The target was D-alanine--poly(phosphoribitol) ligase subunit 2 from Pseudonocardia.

Target sequence: MNHVGAPSESVEARVRGIVEDLLTVSVVSVDVDLVDTGLLDSLALVTIIGGMEDEFGCELPLEEFDPSDFRTITGIAAFVQRVGVAEALPSAAADA

Starting binder: QEIDDWKEEAEEILDNRDYEEMEKFIDRFEPMLMRMFERRARRSRRGRERRLRNIKRLFKRLKRMDPEKAADFLVSLLEFAIENQ

Predicted starting complex, target first:
């Protein structure tokens, strides 16, 4: 039980899975504009922030928050990579 | 309506630098946001509990933050809500 490093799933794929689960939707592309499609609103945005923190085990820097980063799964993935979410976090373990 | 009222209040608190009022605002806003979330009729009960937990954690963080930064976040969130709701 001391293994780190789940299968090599991309940050983008992990973000997609979490976003689809939290919003109870399936998207055809990671570049779909979640705002224009009506899938993302202010409540969903708050929920997604918490979901990313749960998935990656890091607090997101709310001081740098910009809602436009969250318009697409690609944007969310870029944000969590930019703020230093390391792949070494044991996301496969049920430690949350 | 309610979202506009909340935004104006948050902006007033920020403009007046009344950070004690910001903490009280956060305490009042959190249950309101959770009520709006419940109104949205989510199908998954598991997902609902997770979402509520995440919202509570977020608001606990806002109370620990620099109040000016917390107010900026809330104003941005409320502006987003007005523009996209």

Every structure and every effect on binding described here was computed, not measured.

As a result of R50Q+R61Q in the binder, predicted affinity held. Position 50 traded a salt bridge with target D21 for a hydrogen bond to target D54. Q61 gave up arginine's salt bridges with target E53 and E59, yet still lay against E59 and L62 and hydrogen-bonded to the L60 backbone. Glutamine may have preserved enough of arginine's role to compensate. The starting binder remained the incumbent, the design to beat.

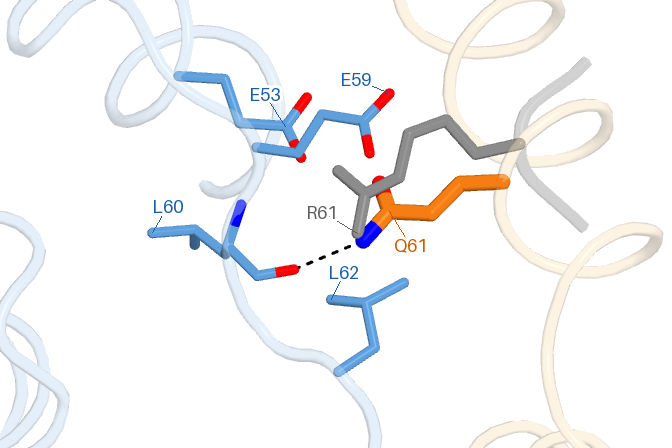
R61Q, with the old side chain in gray, the new one in orange, and target residues E53, E59, L60 and L62 in blue. Each close-up shows one of several predicted models, with close polar atoms joined by dashes; the text counts only contacts that most of the models share.

Following R40K+I55L+F80L, modelled affinity stayed about level with the incumbent's. K40 kept the salt bridge with target D41 but no longer touched L43, and L55 sat on target V46 as isoleucine had. The smaller L80 lost target S42 and P67, while binder N84 gained a hydrogen bond to the target's L40 backbone. Gains and losses may have cancelled, and nothing was carried forward.

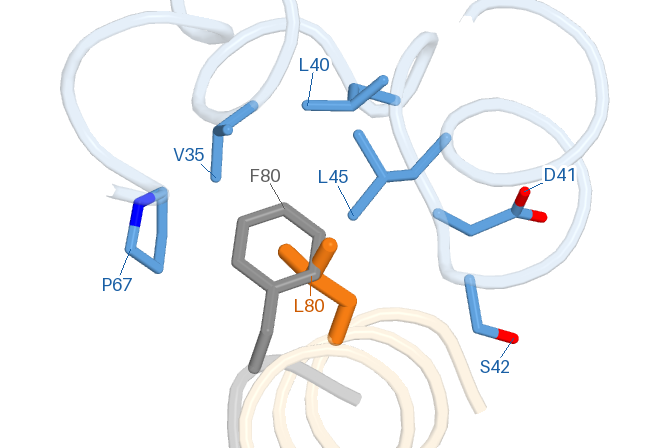
F80L beside target V35, L40, D41, S42, L45 and P67.

With F73Y+L77K, the binder was predicted to grip the target far worse. In its fourth helix, F73 had rested on target I49, L62 and F65, and L77 on target S42, L45 and V46. The variant could not be placed reliably. Burying a hydroxyl and a charge against such a greasy surface was probably costly, and the incumbent stayed.

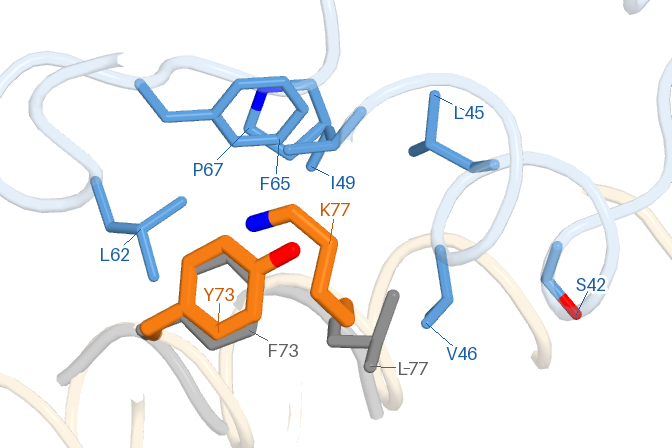
F73Y+L77K with target S42, L45, V46, I49, L62, F65 and P67.

M36L+N54A left computed affinity about where it was. L36 only grazed target L43, which methionine had leaned on, and position 54 moved its contact from target G50 to T47. Binder R40 also lost its salt bridge with target D41. The original contacts seemed dispensable here, but the design offered no advantage and was not kept.

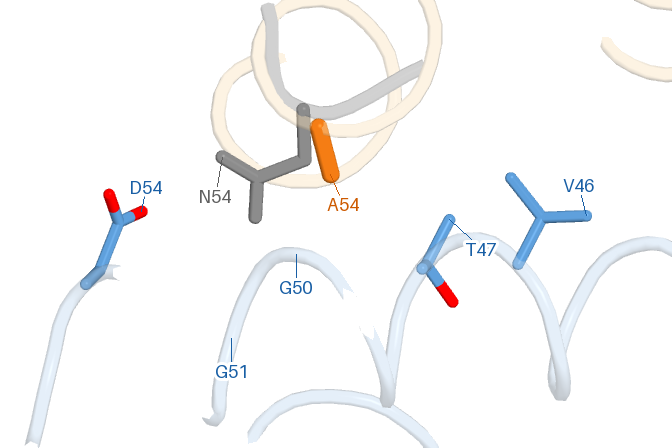
N54A near target V46, T47, G50, G51 and D54.

Relative to the incumbent, predicted affinity decreased following R57Y+R61D+R64Y. These arginines in the binder's third helix had formed salt bridges with an acidic stretch of the target: E53, D54 and E59. Removing their positive charge and adding an aspartate plausibly turned attraction into repulsion, although no dependable binding arrangement emerged to confirm it. The design was dropped.

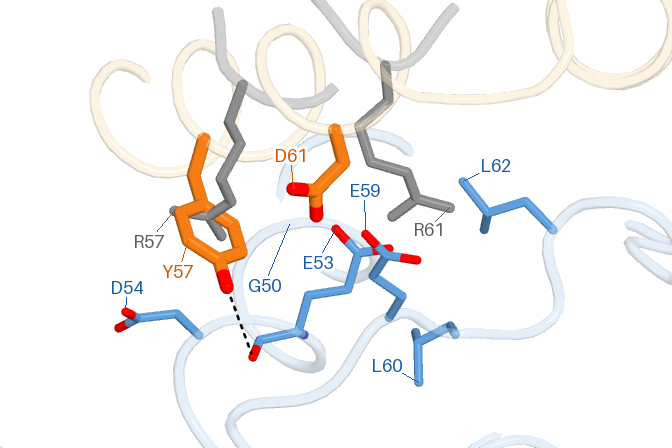
R57Y and R61D with target G50, E53, D54, E59, L60 and L62.

With R50L+R61V, the binder's modelled grip weakened. It settled on the target differently, without the salt bridges those arginines had made to target D21, E53 and E59. L50 now touched target L43 and V46, and V61 only target L62. Hydrophobic contact apparently did not replace the lost polar interactions, and the incumbent stood.

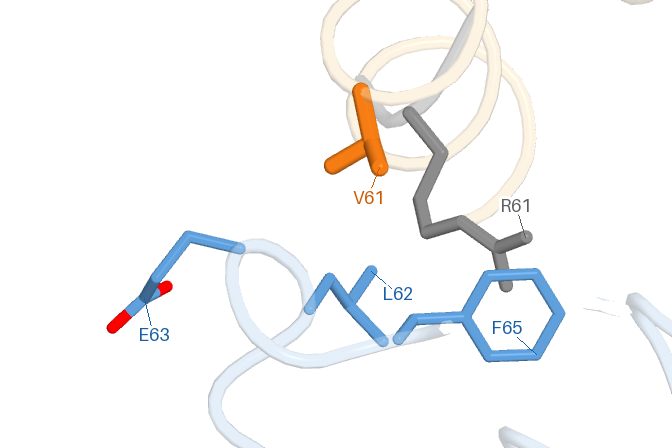
R61V near target L62, E63 and F65, with the old binder laid onto the new pose.

As a result of L33F+F37Y+R61Y, expected affinity fell sharply. Binder L33 and F37 had both leaned on target L43, with L33 also reaching V46, while binder R61 had paired with target E53 and E59. Crowding around L43 or the lost charge could have been responsible, but the modelled complex was too uncertain to tell. These substitutions were discarded.

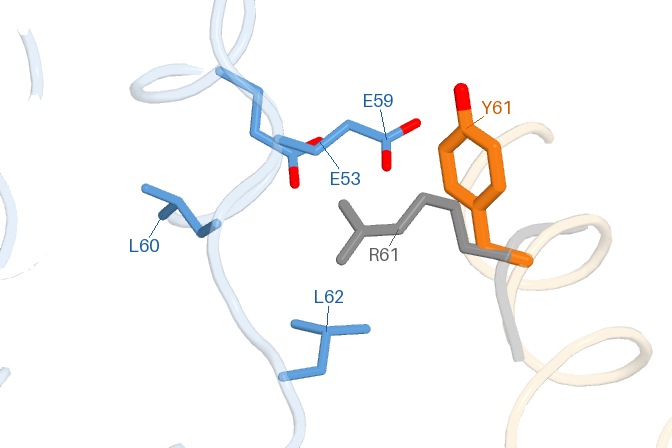
R61Y beside target E53, E59, L60 and L62, with the variant laid onto the earlier design's pose.

Following R61P+A81F, computed affinity dropped below the incumbent's. P61 still touched target E59 and L62, but the salt bridges and the hydrogen bond to the target's L60 backbone were gone. Proline also tends to disrupt helices. F81 made fuller contact with target S42 than alanine had, yet that did not rescue the design.

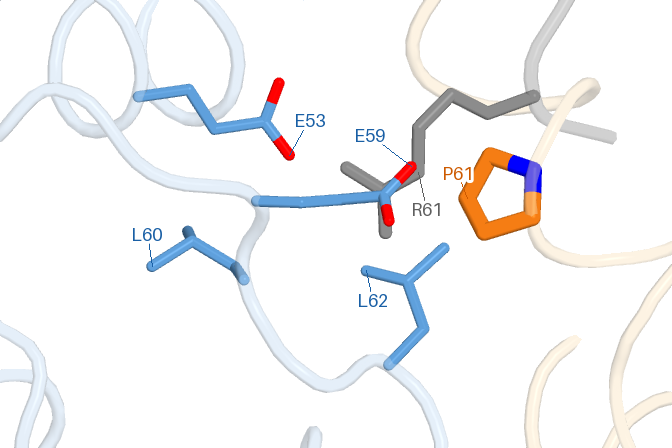
R61P with target E53, E59, L60 and L62.

With F37N+R51N+K69D, the binder was predicted to grip the target better. N37, N51 and D69 still touched target L43, T47 and E63, respectively, and position 51 lost a hydrogen bond to the target's L22 backbone, so the local contacts did not explain the gain. Adjustments elsewhere may have helped: binder L33 reached target S42, binder I55 reached target L43, and the backbone of binder L77 hydrogen-bonded to target S42. This design became the incumbent.

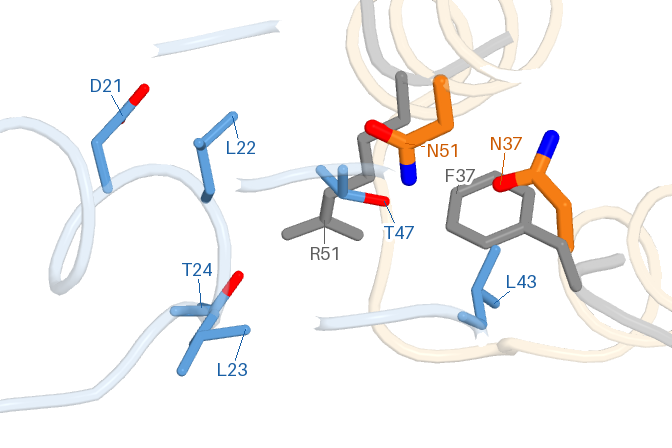
F37N and R51N with target D21, L22, L23, T24, L43 and T47.

R61N+F73L lowered predicted affinity. The short N61 merely brushed target E53, E59 and L62, making none of arginine's polar bonds, and L73 kept target L62 and F65 but lost I49. A salt bridge between binder E83 and target R71 also disappeared. Both replacements may have lacked the necessary reach, and neither was kept.

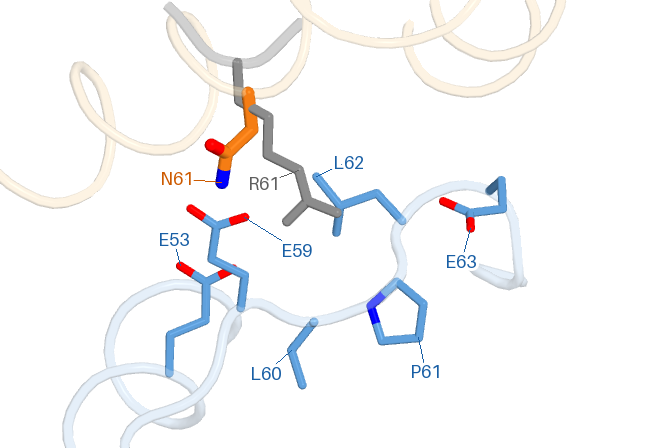
R61N near target E53, E59, L60, P61, L62 and E63.

Against the incumbent, modelled affinity increased following G47R+F80L. Glycine 47, in the binder's third helix, had made no consistent contact, whereas R47 reached target T24. L80 let go of target F65 but stayed against V35, L40, L45, P67 and F70. The added contact, a better fit for leucine, or both could have contributed, though F80L had earlier been part of a neutral design. Both substitutions were carried forward.

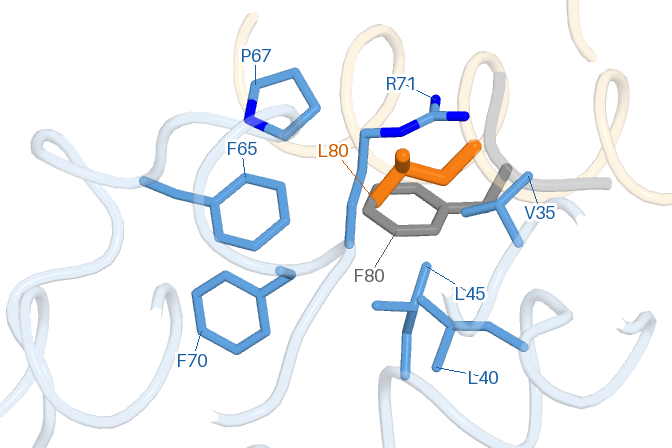
F80L among target V35, L40, L45, F65, P67, F70 and R71.

With R57K+L58Y, the computed grip became much weaker. K57 kept the salt bridges with target E53 and D54 but lost the hydrogen bond to the G50 backbone. Y58 touched target V46 and L62, just as leucine had. Such modest differences hardly explained the size of the drop, although tyrosine may have been too bulky or polar for that hydrophobic spot. The incumbent was retained.

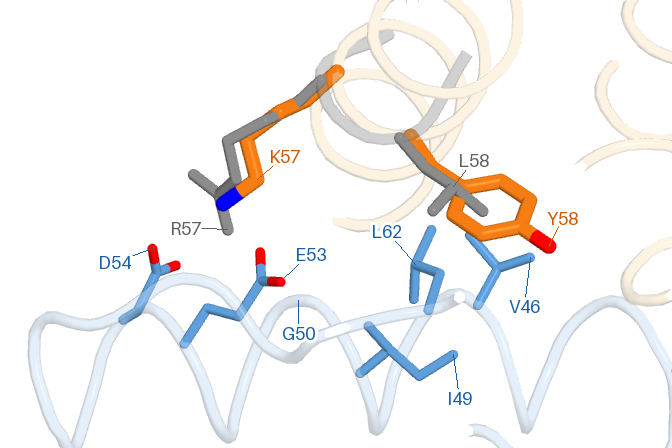
R57K+L58Y with target V46, I49, G50, E53, D54 and L62.

As a result of R61K+L80F, predicted affinity decreased. Lysine preserved most of arginine's contacts, including the hydrogen bond to the target's L60 backbone, but not the salt bridge with E59. Restoring phenylalanine at position 80 came with the loss of target F70, and binder L33 separated from target L43. Keeping a positive charge at 61 was not enough in this pairing, which was set aside.

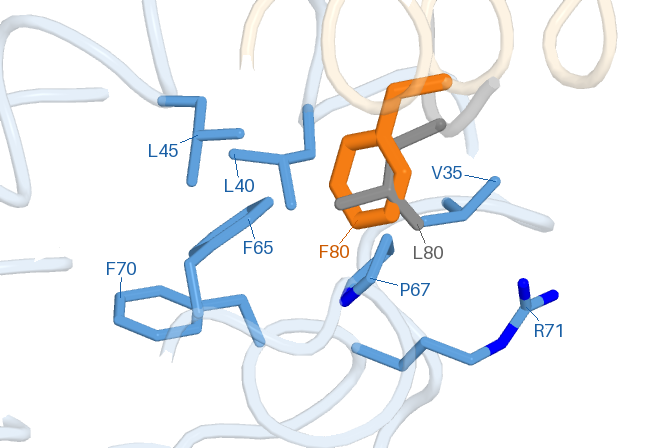
L80F among target V35, L40, L45, F65, P67, F70 and R71.

Following E20G+S76K, expected affinity rose above the incumbent's. Binder position 20 had no lasting contact with the target before or after, and K76 lay against target F65 and P67 as serine had. The new interaction was elsewhere, a hydrogen bond from binder N84 to the target's L39 backbone. Both substitutions made the binder more positive, which may have suited this acidic target, but the contacts left the cause open. The design took over as the incumbent.

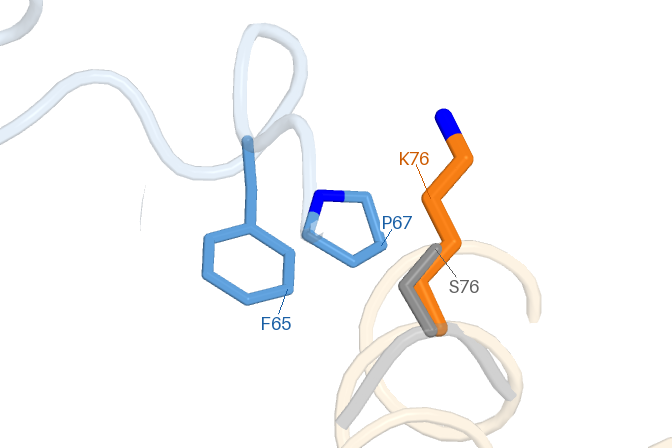
S76K beside target F65 and P67.

With S44W+R61I+N84M, the binder was modelled to hold the target far less well. W44, in a loop, found no stable partner on the target. I61 touched target L62 and E63 but made none of arginine's polar bonds, and M84 exchanged hydrogen bonds to the backbone of target G38, L39 and L40 for contact with D41. The binder shifted, with its R50 moving from target D21 to D54. Losing polar anchors on separate helices may have let it slide, and the design was rejected.

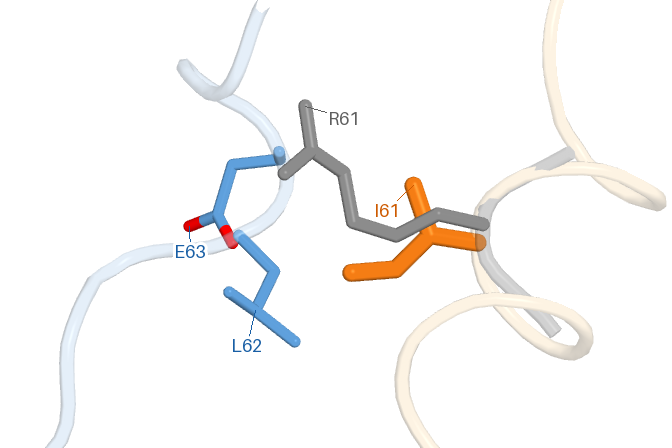
R61I near target L62 and E63, with the old binder laid onto the new pose.

E30R+M34L brought a large fall in predicted affinity. Neither position, both in the binder's second helix, consistently touched the target in either form. Even so, binder L58 lost target L62, and binder N84 lost its hydrogen bonds to the backbone of target G38 and L39. The effect was presumably indirect, perhaps through the way the binder's helices fitted together. The incumbent was unchanged.

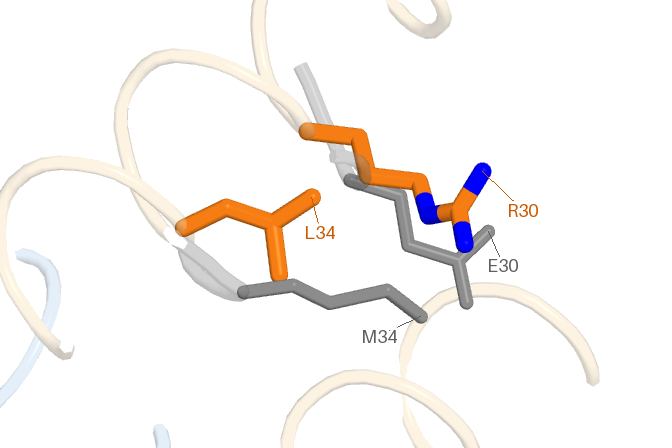
E30R+M34L in the binder, with no target residue close enough to be drawn.

Compared with the incumbent, computed affinity fell steeply following E38R+L80F+A81M. Binder position 38 stayed out of regular contact. F80 kept leucine's partners and added target D41, while M81 lost D41 and kept S42. Nearby, binder N84 lost its hold on target G38. Larger side chains at adjacent positions may have crowded this end of the fourth helix, though an indirect effect of the charge reversal was also possible. None was kept.

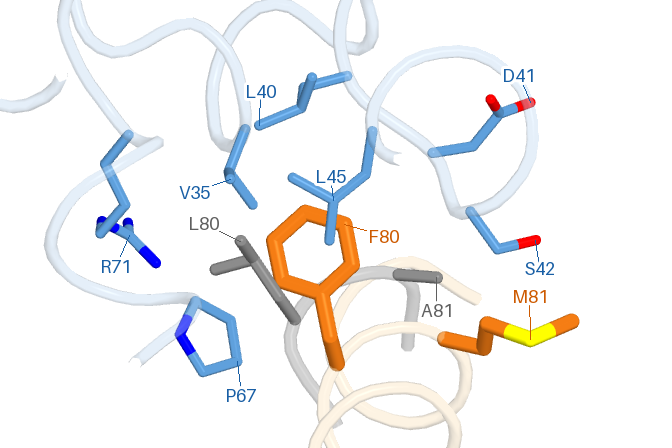
L80F and A81M with target V35, L40, D41, S42, L45, P67 and R71.

The best design overall combined F37N+R51N+K69D, G47R+F80L and E20G+S76K. It was predicted to bind far better than the starting binder, and its interface was modelled with confidence.

Final binder: QEIDDWKEEAEEILDNRDYGEMEKFIDRFEPMLMRMNERRARRSRRRRERNLRNIKRLFKRLKRMDPEDAADFLVKLLELAIENQ

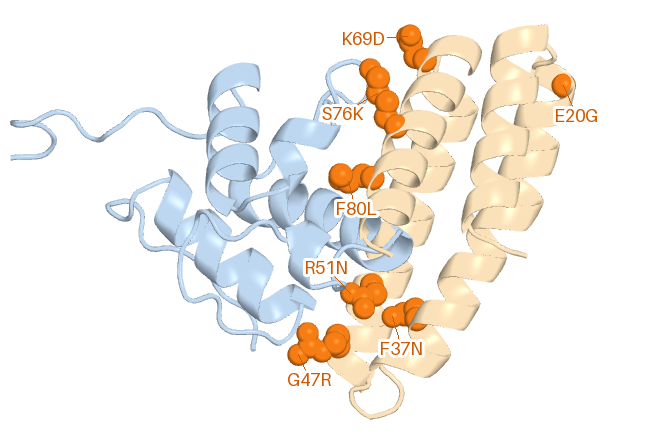
The whole final complex, with the target in pale blue, the binder in pale orange, and side chains that differ from the start as orange spheres.

What the predictions favored was a hydrophobic center with polar anchors around it. Substitutions always came in groups, so the preferences at single positions are inferences. In the center, binder L33, I55, L58, F73 and L77 covered target L43, L45, V46, I49, L62 and F65, and appeared to need nonpolar side chains of about their original size. At binder position 80, facing target V35, L40, L45 and P67, leucine was sufficient, and both designs that restored phenylalanine fared worse.

Around that center, the predictions favored long, positive side chains facing the target's acids, especially binder R57 and R61 against target E53, D54 and E59. Arginine was the safest choice at 61: only the design with glutamine held level, and every other replacement, even lysine, was part of a loss. In the fourth helix, binder E83 paired with target R71, and binder N84 supplied an amide for the backbone of target G38 to L40. Binder N37, R47, N51, D69 and K76 all arrived in improved designs, as did G20, and would be reasonable to keep.

The predictions argued against putting charges or bulky polar rings in the hydrophobic center, stripping the arginines that face E53, D54 and E59, and crowding or replacing binder N84. They also called for care at binder positions 30 and 34, where a pair of substitutions was costly without any steady contact with the target.